# Shaping a nanobody against endodeoxyribonuclease RUS

The starting design is a nanobody that sits against the target, endodeoxyribonuclease RUS, using all three CDR loops and part of its framework.

Target sequence: MAVLIEKPCKSVLLPYPNKDLNPNKRLNPHVKAKVFKAAKNEAYTLAEKAGLKGIQQRKLRLLFSPPDRRRRDLDNMHASMKAALDGIALAIGCDDSEFCPIIIDRAPPVKGGSVLVEFYE

Starting nanobody: QVQLVESGGGLVQAGGSLRLSCAASGFTSSTFYMAWFRRAPGKEREFVAAIVASSGSTFYTDSVKGRFTISRDHAKNTVSLQMNSLRPEDTAVYYCAALTIDRETGAADYYWGQGTRVTVSA

Structure prediction before any mutation:
Amino acid sequence: MAVLIEKPCKSVLLPYPNKDLNPNKRLNPHVKAKVFKAAKNEAYTLAEKAGLKGIQQRKLRLLFSPPDRRRRDLDNMHASMKAALDGIALAIGCDDSEFCPIIIDRAPPVKGGSVLVEFYE
Amino acid sequence: QVQLVESGGGLVQAGGSLRLSCAASGFTSSTFYMAWFRRAPGKEREFVAAIVASSGSTFYTDSVKGRFTISRDHAKNTVSLQMNSLRPEDTAVYYCAALTIDRETGAADYYWGQGTRVTVSA
Repeated sequence: MAVLIEKPCKSVLLPYPNKDLNPNKRLNPHVKAKVFKAAKNEAYTLAEKAGLKGIQQRKLRLLFSPPDRRRRDLDNMHASMKAALDGIALAIGCDDSEFCPIIIDRAPPVKGGSVLVEFYE
Repeated sequence: QVQLVESGGGLVQAGGSLRLSCAASGFTSSTFYMAWFRRAPGKEREFVAAIVASSGSTFYTDSVKGRFTISRDHAKNTVSLQMNSLRPEDTAVYYCAALTIDRETGAADYYWGQGTRVTVSA
């Protein structure tokens, strides 16, 4: 259920996580590492473009807009974001373990899917 | 400056219909989606319906499915909520809302209208 809240301090729009990043997927470790690295590098680049370098905020909301109306497990959706969160942390200049709390929320599906990462005081 | 202005609220008897409209102006970023929320007396704001700007896809809370229809007029930059088979439980202040996202920066902005009152009498 989508919840609109007040404007965040900063945000960055990401593509929906690659299905191969789902922790339940059984992949060749070398293939999984490539997908992980690609997702991390993409998130890093997008975070730089969004001007996230040096920000101090560590409270996050992940707003998932899935690509379709299929039911999805929130735990798996969050776990699939590990690579992207590592990339964002790198762009900011912090470690992803510093992100706390992390609020996970859903928005209406959009073509291709997306995840809006929002930073709050 | 960004504005969302709701209209069409009023008093109606149970079983009746109302059409709410929301005029949107002043946006410099792309609209990601538009939505209707409502707040009943003594309750928190709750989601009613949304329409995705790019696809026109619609979503409804369960209690209004089959009775309410959200639609958007791109040319007039308005969103409407057709409310049929109204029940006393639909009594609330209805708010138009919008999420905009700058596709290059990912900057998000959330906008709310002032609300329009809907009262459904038994």

Numbering is sequential along each chain rather than by an antibody scheme, and residues belong to the binder unless marked as the target's. CDR1 and CDR2 cover the target loop from Pro108 to Val110. CDR3 lies along the target strand carrying Ser11 and Leu13, while the framework meets the target's N-terminus. All structures and outcomes here are computed predictions, untested by experiment.

## Isoleucine 101 to tyrosine, threonine 105 to methionine

What do two larger side chains do in CDR3?

Result: The variant is inferior to the start by the score. Ile101 originally rests on target Leu13, while Thr105 grazes target Ser11 and Ala50. No reliable pose emerges for the variant, so crowding is only a guess.

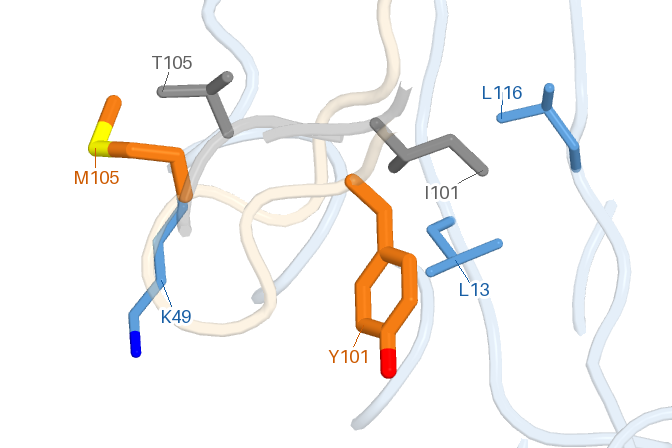
Threonine 105 to methionine and isoleucine 101 to tyrosine, with old side chains gray, new ones orange, and target Leu13, Lys49 and Leu116 blue. Throughout, dashed lines are the polar contacts of just the one model drawn; the discussion ignores those that don't recur across predictions.

## Phenylalanine 32 to leucine, tyrosine 33 to leucine, phenylalanine 59 to glutamate

What happens when CDR1 and CDR2 trade away three aromatic rings?

Result: By the score this is inferior, and the start remains the running best. The rings cover target Arg69 and Pro108 to Val110, and without them the binder cannot be placed with confidence. Prolines often favor aromatic faces, which may matter here.

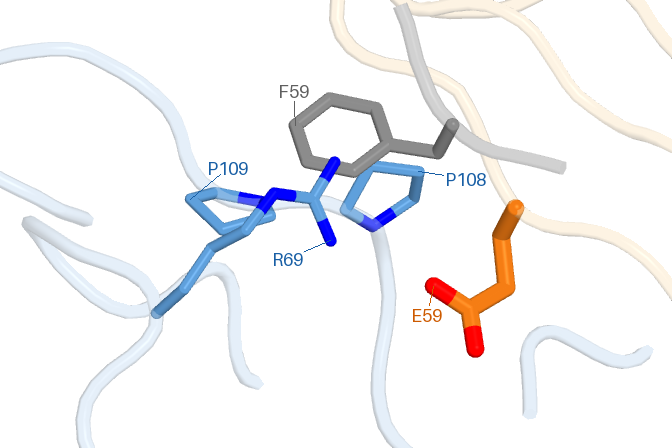
Phenylalanine 59 to glutamate, beside target Arg69, Pro108 and Pro109.

## Serine 55 to asparagine, phenylalanine 59 to tryptophan, glycine 106 to asparagine

How do an amide and a larger ring in CDR2 combine with an amide in CDR3?

Result: Far superior by the score, this variant becomes the running best. Where Ser55 has no steady partner, Asn55 hydrogen-bonds to the backbone of target Pro109. Trp59 keeps its predecessor's contact with target Pro108, but exchanges target Arg69 and Pro109 for target Leu4 and a hydrogen bond to the target's Ala2 backbone.

Asn106 replaces glycine's bond to target Ser11 with backbone and side-chain bonds to the target's Leu13 backbone, and packs against target Leu13 and Leu46. The pose shifts, bringing Phe32 onto target Leu13 and breaking Thr58's bond to target Arg69. Bonding to exposed target backbone plausibly helps, though no single change can take the credit.

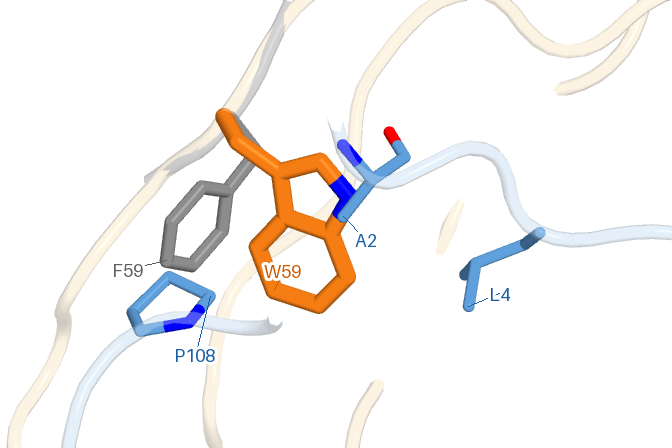
Phenylalanine 59 to tryptophan near target Ala2, Leu4 and Pro108, with the old binder laid onto the new pose.

## Asparagine 55 to serine, isoleucine 101 to valine

What follows from shortening one side chain each in CDR2 and CDR3?

Result: The pair is inferior to the running best by the score. Ser55 only brushes target Pro109, without the hydrogen bond, while Val101 still meets target Leu13. The missing bond is a likely cause, but valine's smaller surface may contribute.

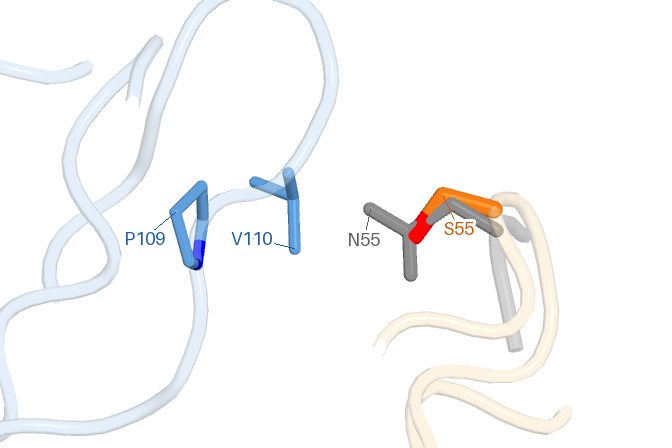
Asparagine 55 to serine, beside target Pro109 and Val110.

## Asparagine 55 to arginine, serine 57 to arginine

How does positive charge fare in CDR2?

Result: This variant is far inferior by the score. The old residues touch target Pro109 and Pro108, whereas the arginines yield no dependable pose. Bulk, or repulsion from nearby target Arg69 and Lys111, could be responsible.

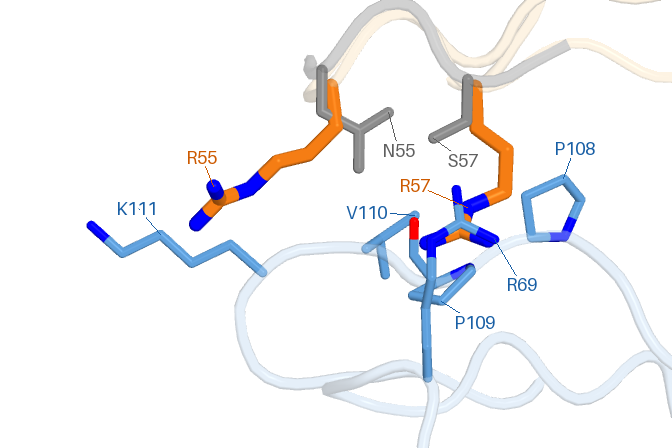
Serine 57 and asparagine 55 to arginine, laid onto the earlier pose near target Arg69 and Pro108 to Lys111.

## Phenylalanine 32 to leucine, tryptophan 59 to isoleucine, alanine 107 to serine

What if branched chains replace two rings and CDR3 gains a hydroxyl?

Result: The score rates it far inferior. Leu32 loses the ring's contact with target Leu13, Ile59 retains only target Pro108, and Ser107 skims target Ala50, where alanine packs. Isoleucine cannot supply tryptophan's side-chain hydrogen bond, and the combined losses suggest a looser fit.

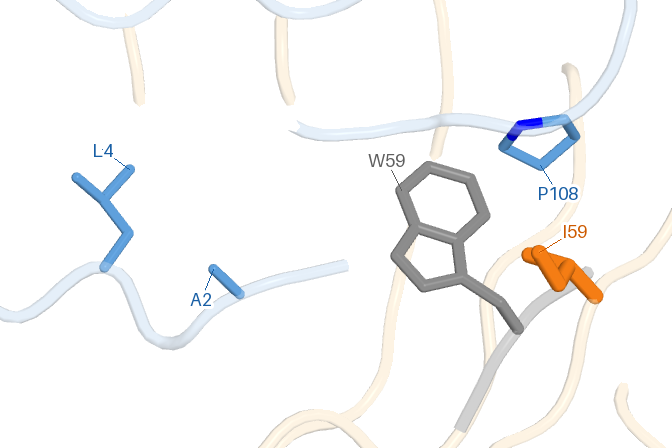
Tryptophan 59 to isoleucine, with target Ala2, Leu4 and Pro108.

## Phenylalanine 32 to tyrosine, asparagine 106 to glycine

What comes of adding a hydroxyl in CDR1 and restoring glycine in CDR3?

Result: By the score, the variant is far inferior. Tyr32 leaves target Leu13 for target Val110 and a hydrogen bond to target Ser114. Gly106 bonds to target Ser11 again, giving up both bonds to target Leu13, a loss that probably outweighs the gains.

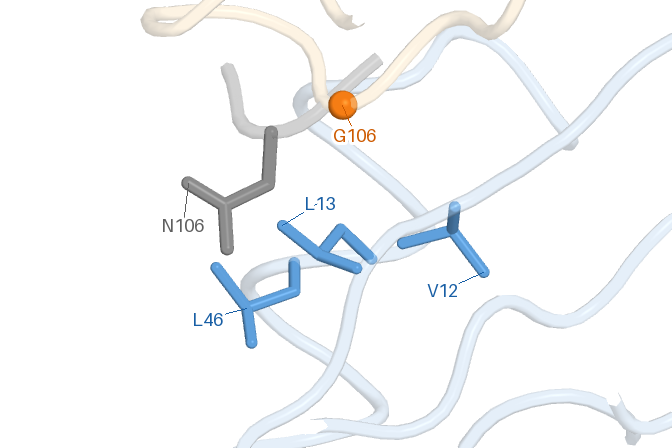
Asparagine 106 to glycine, beside target Val12, Leu13 and Leu46.

## Threonine 100 to valine, arginine 103 to proline

What is the effect of changing CDR3 residues with no steady target contact?

Result: The variant is superior by the score, and both changes carry forward. Neither new residue engages the target. Elsewhere, Tyr33 gains a hydrogen bond to target Ser65 and Tyr110 loses one to target Glu118. Proline may stiffen the loop, but the contacts leave the cause open.

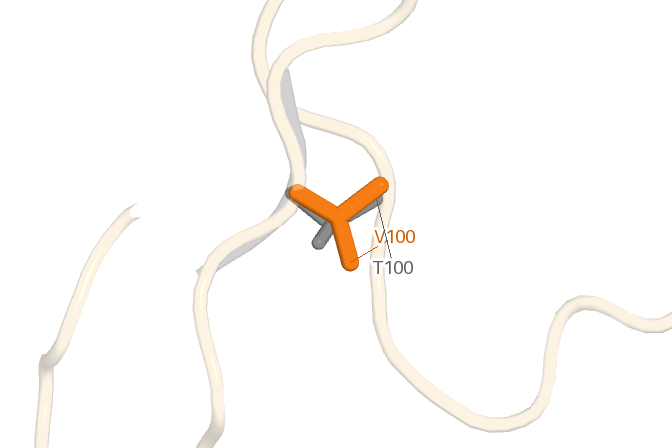
Threonine 100 to valine, with no target residue close enough to draw.

## Threonine 31 to isoleucine, glutamate 104 to aspartate

How about a more hydrophobic CDR1 residue and a shorter acid in CDR3?

Result: Superior by the score, this becomes the running best. Position 31 still has no steady target contact, and either acid only grazes target Lys49. The contacts do not explain the gain.

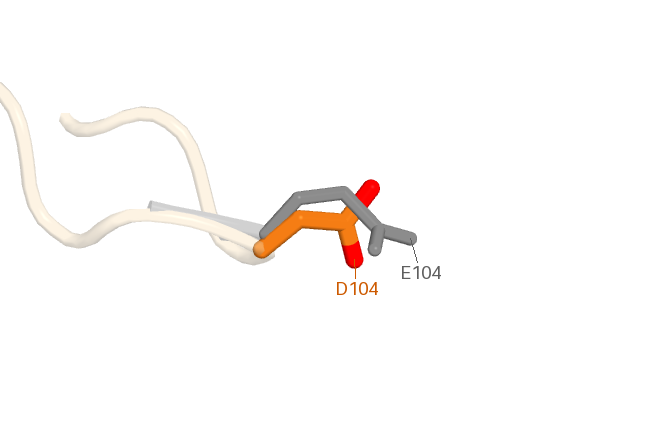
Glutamate 104 to aspartate, with no target residue near enough to show.

## Serine 54 to tryptophan, alanine 108 to histidine

What happens when small residues in CDR2 and CDR3 become rings?

Result: The combination is far inferior by the score. Ser54 has no regular partner, but Ala108 pairs backbone to backbone with target Ser11. The variant's placement is uncertain; perhaps that close pairing leaves histidine little room.

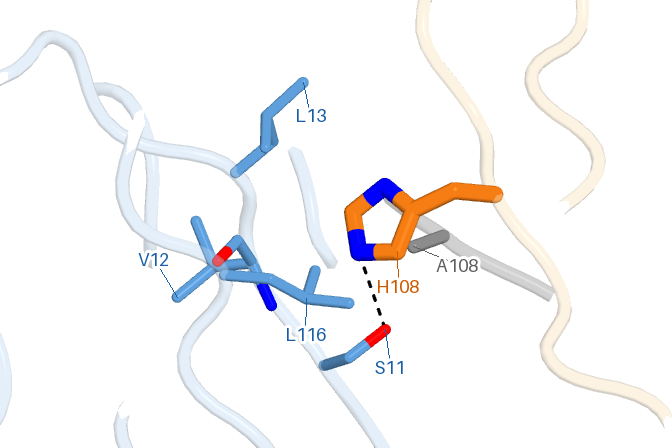
Alanine 108 to histidine, near target Ser11, Val12, Leu13 and Leu116.

## Valine 52 to tyrosine, serine 57 to arginine, asparagine 106 to glutamine

What does longer reach do in CDR2 and CDR3?

Result: It proves inferior by the score. In a shifted pose, Tyr52 and Arg57 stay on target Pro108 and add hydrogen bonds, but Arg57 nears the like charge of target Arg69. Gln106 keeps the backbone pairing with target Leu13 and loses the side-chain bond, suggesting that amide length matters.

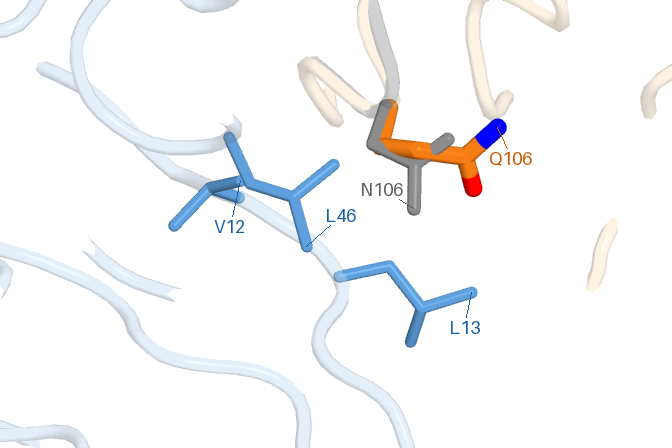
Asparagine 106 to glutamine, with target Val12, Leu13 and Leu46.

## Threonine 58 to tryptophan, isoleucine 101 to leucine

How does a large CDR2 ring fare alongside different branching in CDR3?

Result: The score marks this variant far inferior. Position 58 still skims target Pro108, and position 101 still rests on target Leu13. Tyr33 loses its bond to target Ser65, but the contacts hardly explain so large a drop.

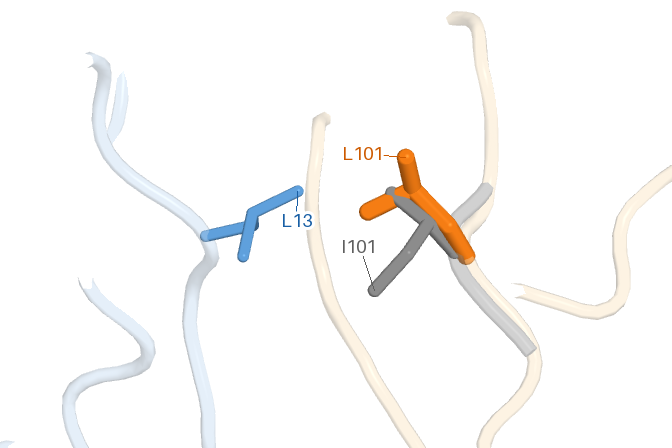
Isoleucine 101 to leucine, beside target Leu13.

## Threonine 105 to tryptophan, asparagine 106 to valine

What if two polar CDR3 neighbors turn hydrophobic?

Result: They are far inferior by the score. Thr105 normally lies against target Lys49, and Asn106 bonds to target Leu13. No trustworthy pose is found, possibly because valine lacks the bonding amide or tryptophan crowds the target helix.

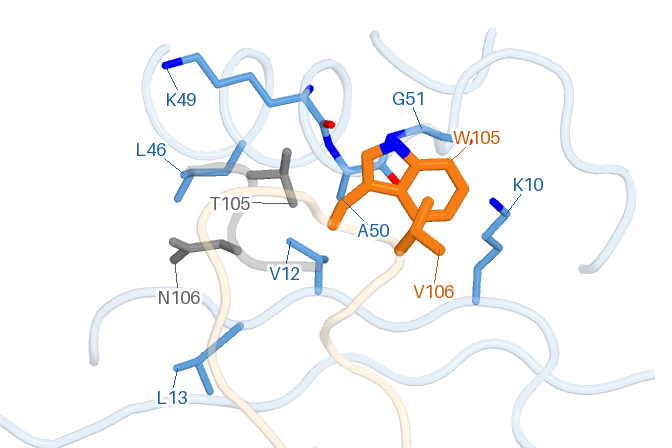
Asparagine 106 to valine and threonine 105 to tryptophan, laid onto the earlier pose near target Lys10, Val12, Leu13, Leu46 and Lys49 to Gly51.

## Phenylalanine 32 to tyrosine, asparagine 55 to glycine, threonine 58 to phenylalanine

How does the CDR1 hydroxyl combine with a glycine and a ring in CDR2?

Result: By the score, the trio is inferior. Tyr32 keeps target Leu13 and Val110 and adds a bond to target Ser114, while position 58 still only brushes target Pro108. Gly55 loses the bond to target Pro109, which may be the larger effect.

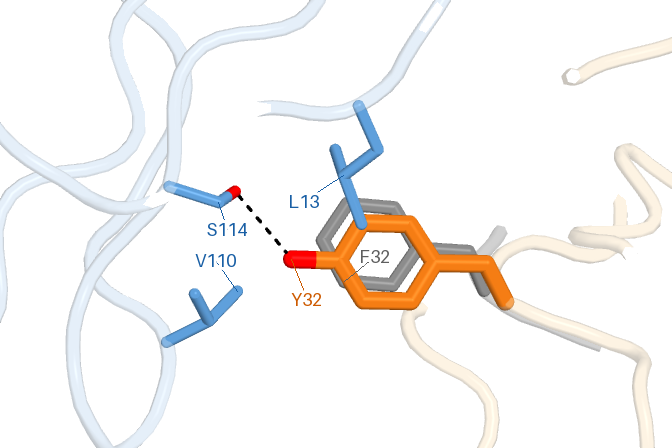
Phenylalanine 32 to tyrosine, with target Leu13, Val110 and Ser114.

## Serine 57 to methionine, threonine 105 to tyrosine, tyrosine 110 to histidine

What follows from resizing three packing residues across CDR2 and CDR3?

Result: The variant comes out far inferior by the score. Ser57 originally meets target Pro108, Thr105 meets target Lys49, and Tyr110 covers target Glu6 and Pro8. With no convincing new pose, the cause stays unresolved.

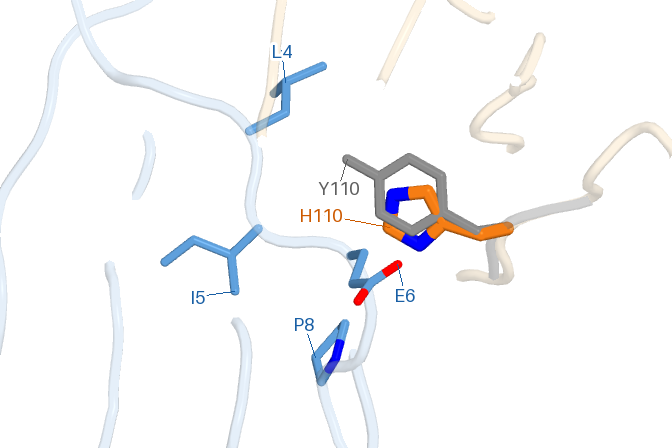
Tyrosine 110 to histidine, laid onto the earlier pose beside target Leu4, Ile5, Glu6 and Pro8.

## Tyrosine 33 to leucine, tryptophan 59 to phenylalanine

What do smaller, nonpolar residues in CDR1 and CDR2 do near the target's N-terminus?

Result: This pair is far inferior by the score. Tyr33 and Trp59 both touch target Leu4, and they bond to target Ser65 and Ala2, respectively. Neither replacement side chain can hydrogen-bond, which may be why no reliable pose appears.

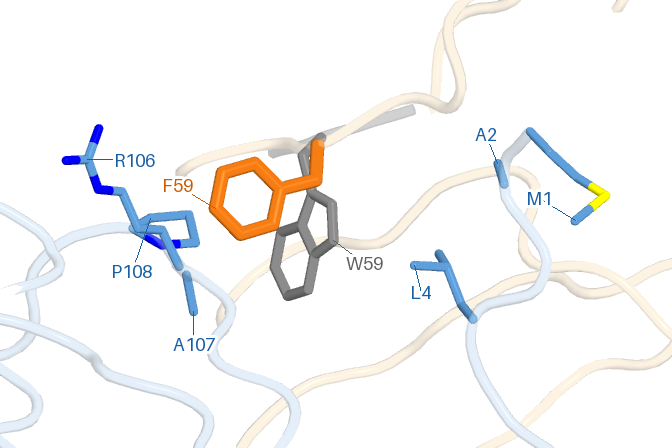
Tryptophan 59 to phenylalanine, near target Met1, Ala2, Leu4, Arg106, Ala107 and Pro108.

## What does this target want?

The overall best design carries Ile31, Asn55, Trp59, Val100, Pro103, Asp104 and Asn106. It is far superior to the start by the score, and its interface is predicted with confidence.

Final nanobody: QVQLVESGGGLVQAGGSLRLSCAASGFTSSIFYMAWFRRAPGKEREFVAAIVASNGSTWYTDSVKGRFTISRDHAKNTVSLQMNSLRPEDTAVYYCAALVIDPDTNAADYYWGQGTRVTVSA

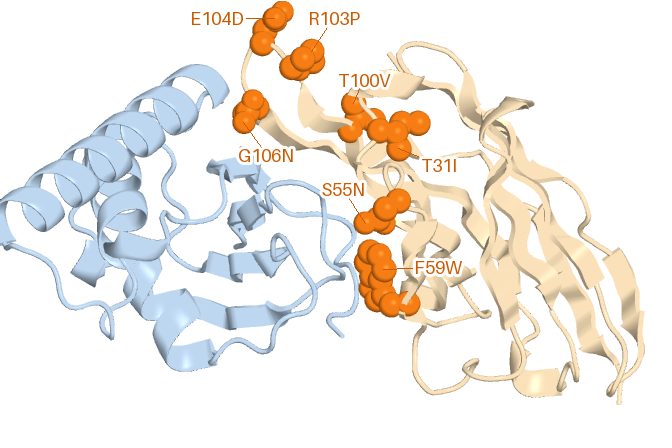
The final complex, with the target pale blue, the binder pale orange, and side chains that differ from the start as orange spheres.

The predictions favor hydrogen bonds to exposed target backbone: short amides at 55 and 106 for target Pro109 and Leu13, tryptophan at 59 for target Ala2, and a small Ala108 pairing with target Ser11. They also favor aromatic packing, with Phe32 on target Leu13 and Val110, Tyr33 and Trp59 around target Leu4, and Tyr110 on target Pro8. Ile101 adds cover for target Leu13, and framework Arg45 forms a salt bridge with target Glu6.

Because the changes come in groups, these preferences are inferences. With that caution, the predictions argue against arginine at 55 or 57, bulky residues at 58, 105 or 108, smaller replacements for the interface rings, and giving up either asparagine.